The target is peptide-methionine (R)-S-oxide reductase from Paracoccaceae, possibly a single domain of it.

Target sequence: MSPTSSSGGGQTELPASSDLWTETRPGTYGCGGCNLHVYSSEWRVPLDKGWVFFAHSEPNTVLTGIDSPQEAYGMDPNAPGNMIEVHCRRCGSHLGHILLVEGEPLHCINGRSLTFEPRDT

Starting binder: QVIEIDVDDLTLIELFEELRPYLESGKAKIFAEQNENNRYTFFVGTNDEKILKEIYEEIYDVLQ

Every structure and binding outcome here comes from computation, not measurement.

## Round 1: position 20

The edit puts glutamine in place of Arg20, in the binder's first helix. The starting design, our first template, cannot be placed reliably on the target, so no contacts can be assigned. Computed binding stays about level, and the placement remains uncertain. The template keeps arginine.

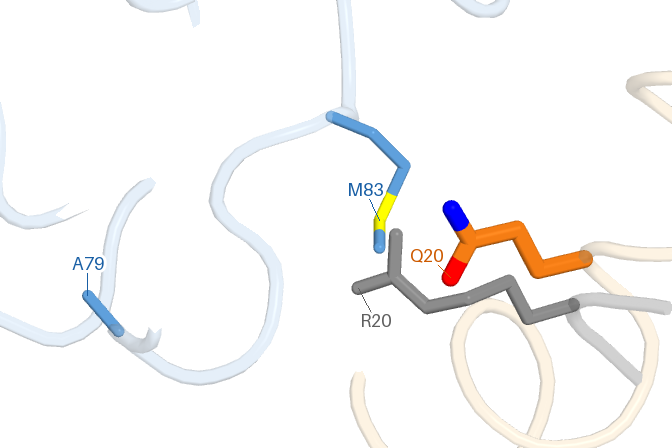
Glutamine (orange) in place of Arg20 (gray), with target residues Ala79 and Met83 (blue). Each close-up shows one of several predicted models, with close polar atoms joined by dashes; a bond that most other predictions lack is treated as absent in the text.

## Round 2: position 32

Valine goes in place of Ala32, a residue of the binder's second strand with no known partner. The variant is predicted to bind worse and is dropped. Without a dependable pose, the cause is unclear.

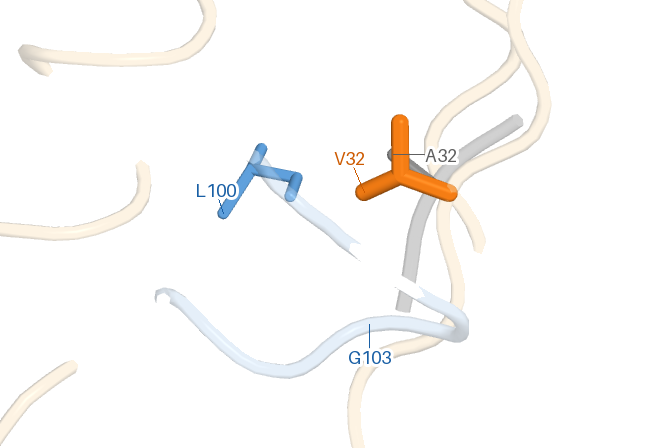
Valine in place of Ala32, with the old binder laid onto the new pose and target Leu100 and Gly103 shown.

## Round 3: position 16

The first helix takes tryptophan in place of Phe16, whose contacts are also undefined. Computed binding goes down, so phenylalanine stays. The larger ring brings no settled interface that could explain the loss.

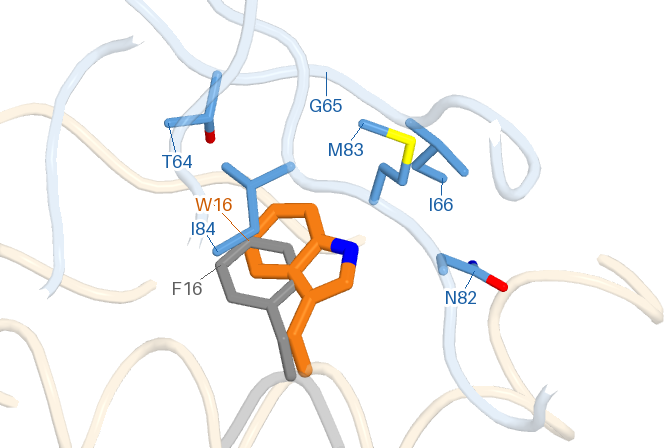
Tryptophan in place of Phe16, with target Thr64, Ile66, Met83 and Ile84.

## Round 4: position 10

Isoleucine in place of Leu10 moves a side-chain branch closer to the backbone, at another helix position without assigned contacts. This is predicted to be damaging and is discarded. The pose is still uncertain, though isoleucine's lower helix propensity could contribute.

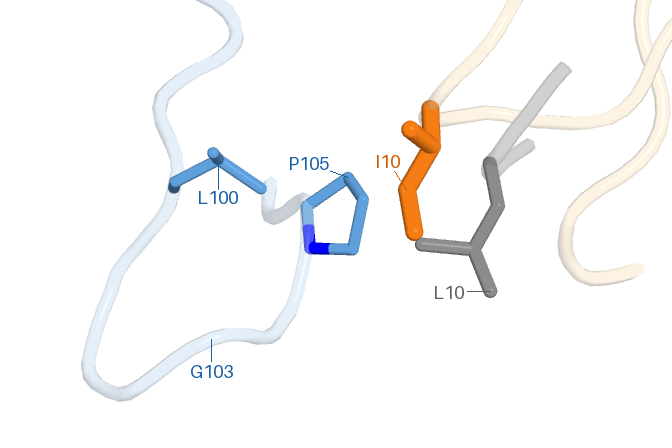
Isoleucine in place of Leu10, with target Leu100, Gly103 and Pro105.

## Round 5: position 34

Aspartate in place of Gln34 shortens a second-strand side chain, so far without a known partner, and makes it negative. Computed binding goes down and the edit is rejected. Neither model is reliable enough to show why.

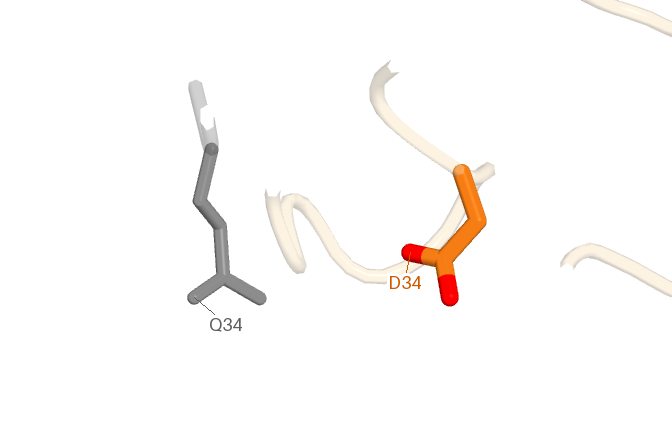
Aspartate in place of Gln34, with the old binder laid onto the new pose and no target residue close enough to draw.

## Round 6: position 9

Arginine in place of Asp9 reverses a charge in the first helix, where contacts remain undefined. The design is predicted to bind worse, and aspartate stays. Again, no trustworthy pose is available to interpret.

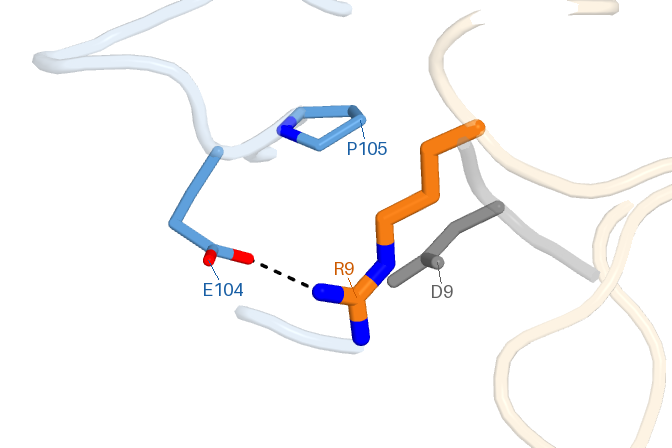
Arginine in place of Asp9, with target Glu104 and Pro105.

## Round 7: position 24

The first helix receives tyrosine in place of Glu24, which has no established contact. Computed binding goes up, and this becomes the template.

The binder now has a confident pose. Tyr24 rests against the target's Ile66, Pro69 and Met83 and hydrogen-bonds to the backbone of target Asp67. A ring that covers nonpolar surface while offering a polar tip probably provides an anchor that glutamate cannot.

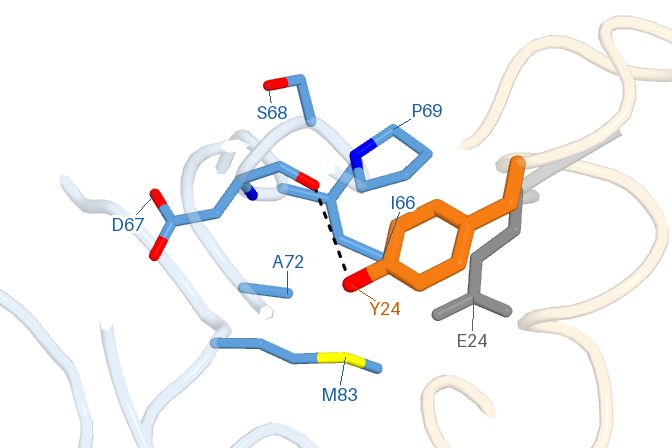
Tyrosine in place of Glu24, with target Ile66, Asp67, Pro69 and Met83.

## Round 8: position 24

Asparagine in place of Tyr24 exchanges the ring that touches target Ile66, Pro69 and Met83 for a small amide. The edit is predicted to be damaging, so tyrosine stays. The confident pose disappears, suggesting that hydrogen-bonding ability is insufficient without the ring's reach and surface.

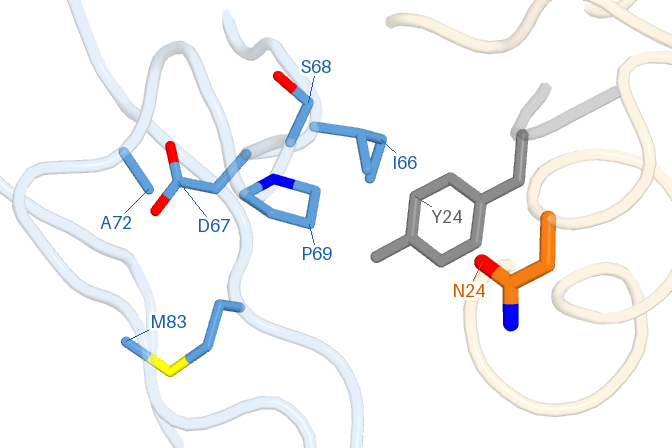
Asparagine in place of Tyr24, with target Ile66, Asp67, Pro69 and Met83.

## Round 9: position 36

Serine goes in place of Glu36, a binder loop residue lying against target Pro59. The swap is predicted to be tolerated, with no real gain, and the template is unchanged. Ser36 makes no lasting contact, while neighboring Asn37 meets target His56. The Pro59 contact seems dispensable or easily offset.

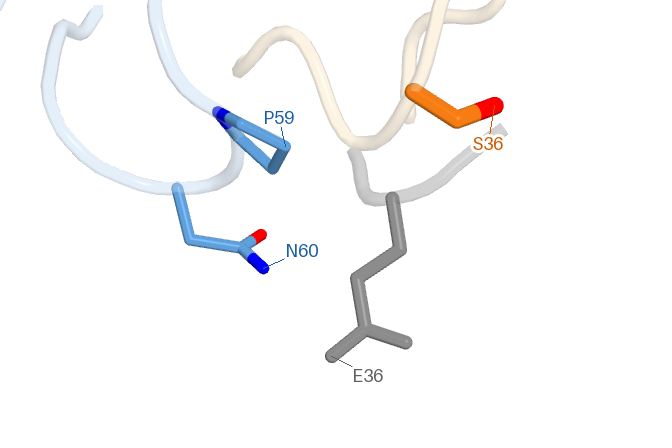
Serine in place of Glu36, with target Pro59 and Asn60.

## Round 10: position 16

Tyrosine in place of Phe16 adds a hydroxyl to a ring that touches target Ile66, Met83 and Ile84. The variant is predicted to bind better and becomes the template.

Tyr16 hydrogen-bonds to target Thr64 and lies against Thr64 and Ile84. Binder Leu12 also reaches Ile84, while Glu17 and Arg20 lose their contacts. The hydroxyl's new bond is the likely benefit; the earlier tryptophan result, though lacking a reliable pose, suggests that bulk alone does not help.

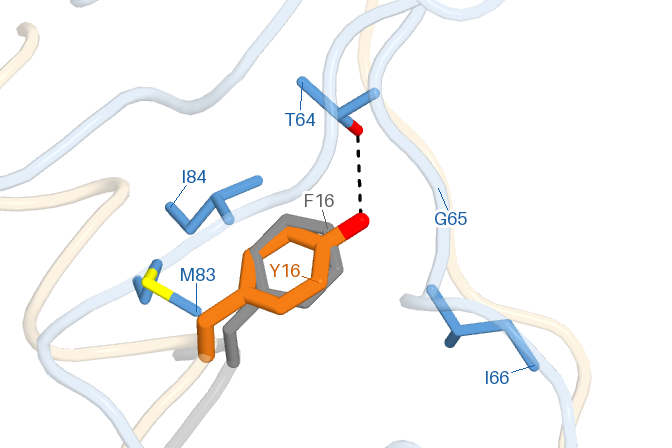
Tyrosine in place of Phe16, with target Thr64, Ile66, Met83 and Ile84.

## Round 11: position 29

Glutamate in place of Lys29 reverses the charge of a second-strand residue that makes no steady target contact. Computed binding goes up, and the edit is carried forward.

Glu29 also stays clear of the target, but binder Gln34 gains a backbone hydrogen bond with target Val62. The effect may be indirect, as local contacts do not explain it.

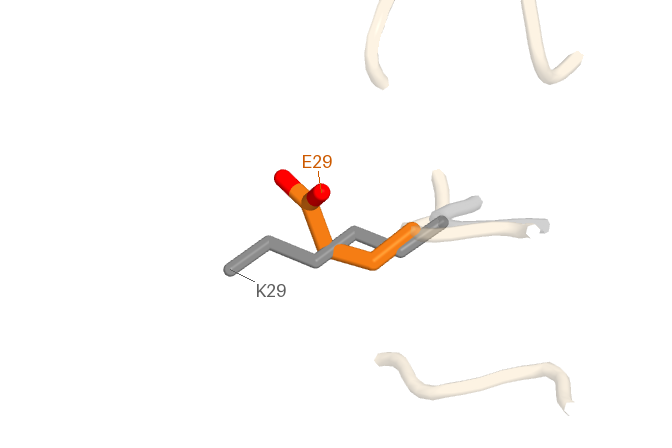
Glutamate in place of Lys29, with no target residue close enough to draw.

## Round 12: position 9

Lysine goes in place of Asp9, which now sits against target Pro105. Computed binding goes down sharply, and the template keeps aspartate.

Lys9 still touches Pro105 and hydrogen-bonds to the backbones of target Ala55 and Pro105. Other contacts form too, but binder Leu10 leaves Pro105, Leu12 leaves target Ile84, and Gln34 loses its bond with Val62. Given the arginine result, a long positive side chain seems unsuitable here, despite its extra hydrogen bonds.

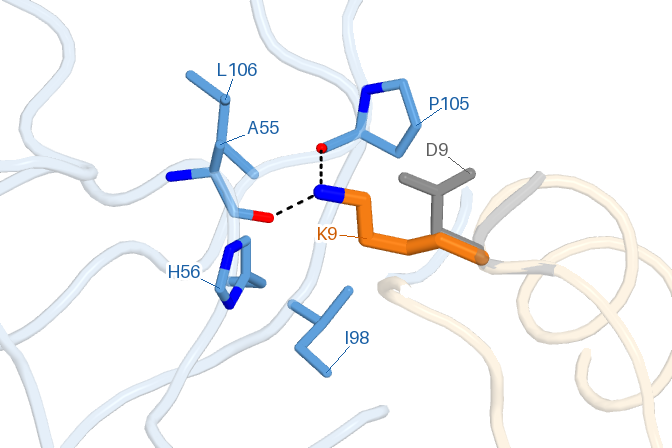
Lysine in place of Asp9, with target Ala55, His56 and Pro105.

## Round 13: position 37

The binder's loop takes leucine in place of Asn37, which only grazes target His56. This design is predicted to bind much worse and is set aside.

Leu37 lies against target Trp43 and His56, while binder Gln34 trades its backbone bond with Val62 for bonds to target Ser57. The new packing may pull the strand out of position, or the loop may need asparagine's backbone flexibility.

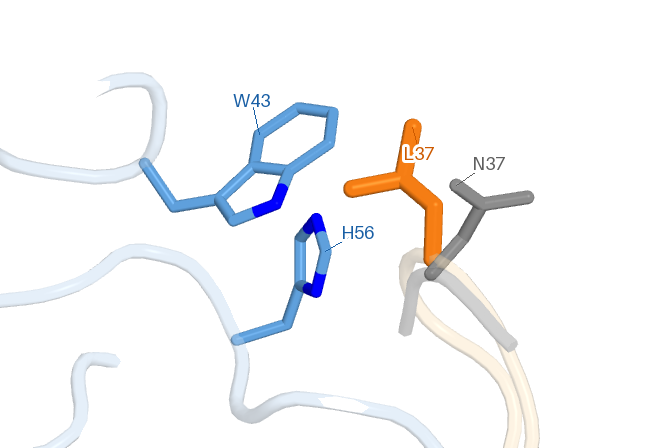
Leucine in place of Asn37, with target Trp43 and His56.

## Round 14: position 33

Leucine goes in place of Glu33, a second-strand residue that touches target Asn60 and Leu63 and forms a salt bridge with target Arg89. The edit is predicted to be advantageous and joins the template.

Leu33 keeps the Asn60 and Leu63 contacts without the salt bridge. In the binder's helix, Tyr16 reaches target Met83, and Glu17 and Tyr24 bond to the target's backbone, though Leu12 leaves Ile84. Nonpolar packing beside Leu63 is probably worth more than the charge pair.

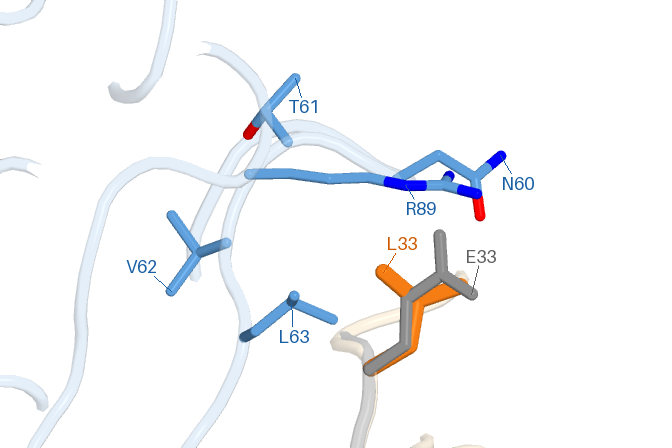
Leucine in place of Glu33, with target Asn60, Leu63 and Arg89.

## Round 15: position 32

Glycine in place of Ala32 removes a methyl group from a residue that touches target Thr64 and hydrogen-bonds to it through the backbone. Computed binding goes down, so alanine stays.

The hydrogen bonds survive, but this residue's packing is lost and helix contacts shift. The methyl probably fills a small space, and glycine may also loosen the strand.

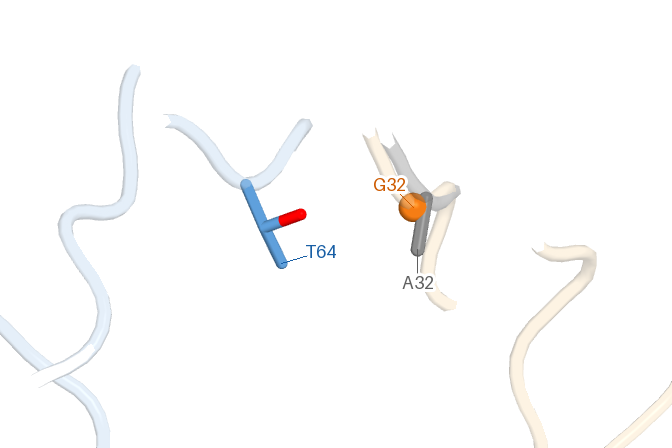
Glycine in place of Ala32, with target Thr64.

## Round 16: position 32

Isoleucine in place of Ala32 puts a larger, branched side chain at the same contact with target Thr64. It is predicted to be severely damaging and is discarded. The binder loses its confident pose. Together with valine and glycine, this suggests room for a methyl group and little more.

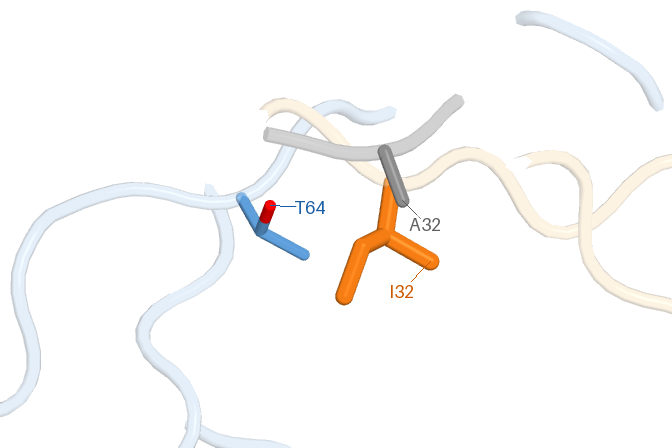
Isoleucine in place of Ala32, with target Thr64.

## Round 17: position 34

Glutamate goes in place of Gln34, which now touches target His56 and shares a backbone hydrogen bond with target Asn60. The variant is predicted to bind better and becomes the template.

Glu34 keeps both interactions and adds hydrogen bonds to His56 and to the side chain and backbone of target Ser57, while binder Ala32 loses its packing against Thr64. The carboxylate likely suits these donors. Aspartate may have been too short, although it was tried before the pose settled.

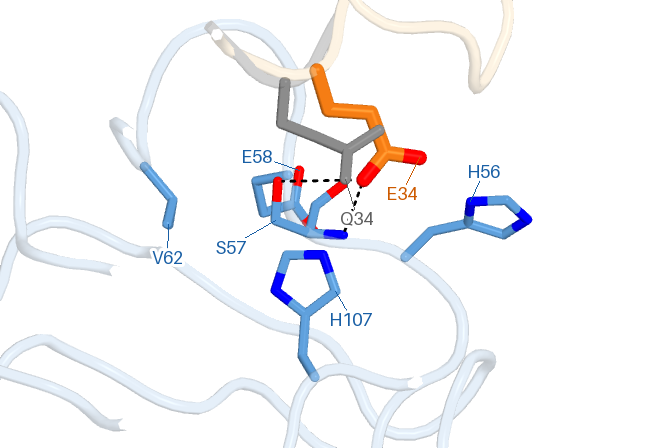
Glutamate in place of Gln34, with target His56 and Ser57.

## Round 18: position 24

Glutamate in place of Tyr24 restores the starting residue where the ring touches target Ile66 and Met83 and its hydroxyl bonds to the Asp67 backbone. Computed binding goes down, and tyrosine is retained. Glu24 merely brushes target Gly81 and Asn82, so the aromatic anchor appears to matter even with the other edits present.

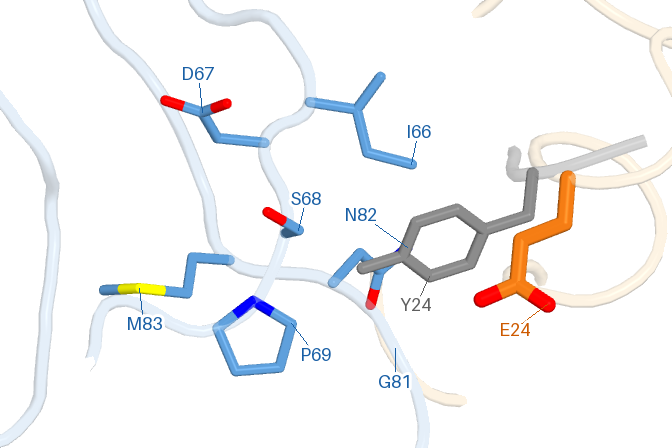
Glutamate in place of Tyr24, with target Ile66, Asp67, Gly81, Asn82 and Met83.

## What this target wants

The best design comes from round 17 and carries the edits Tyr16, Tyr24, Glu29, Leu33 and Glu34. It has a confident modelled interface and is predicted to bind far better than the start.

Final binder: QVIEIDVDDLTLIELYEELRPYLYSGKAEIFALENENNRYTFFVGTNDEKILKEIYEEIYDVLQ

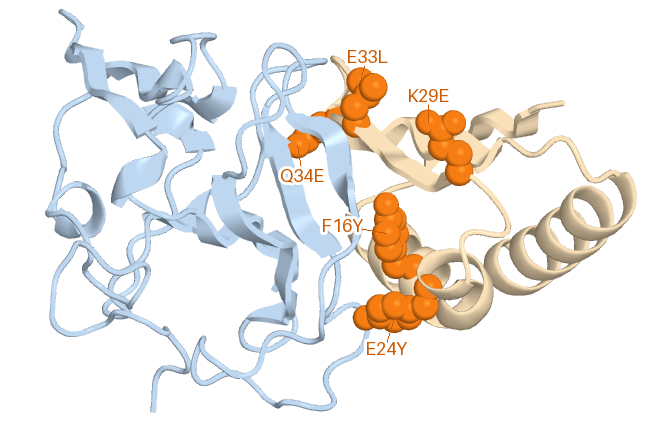
The final complex, with the target pale blue, the binder pale orange and side chains that differ from the start as orange spheres.

Along the binder's first helix, the predictions favor two tyrosines that combine packing with hydrogen bonding. Tyr24 covers target Ile66 and Met83 and bonds to the Asp67 backbone, while Tyr16 covers target Met83 and Ile84 and bonds to Thr64. Binder Asp9, Leu10 and Ile13 add contacts around target Pro105, and binder Tyr40 meets target Ile98 and His107.

On the second strand, the predictions favor alanine at 32 for close backbone pairing with target Thr64, nonpolar leucine at 33 beside target Leu63, and glutamate at 34 for target His56 and Ser57. Glutamate is also preferred to lysine at 29, without an evident contact.

They disfavor long positive side chains at binder position 9, asparagine or glutamate at 24, glycine or branched residues at 32, and leucine at 37. Added contacts are not enough on their own: some of the largest predicted losses come with new interactions and a rearranged interface.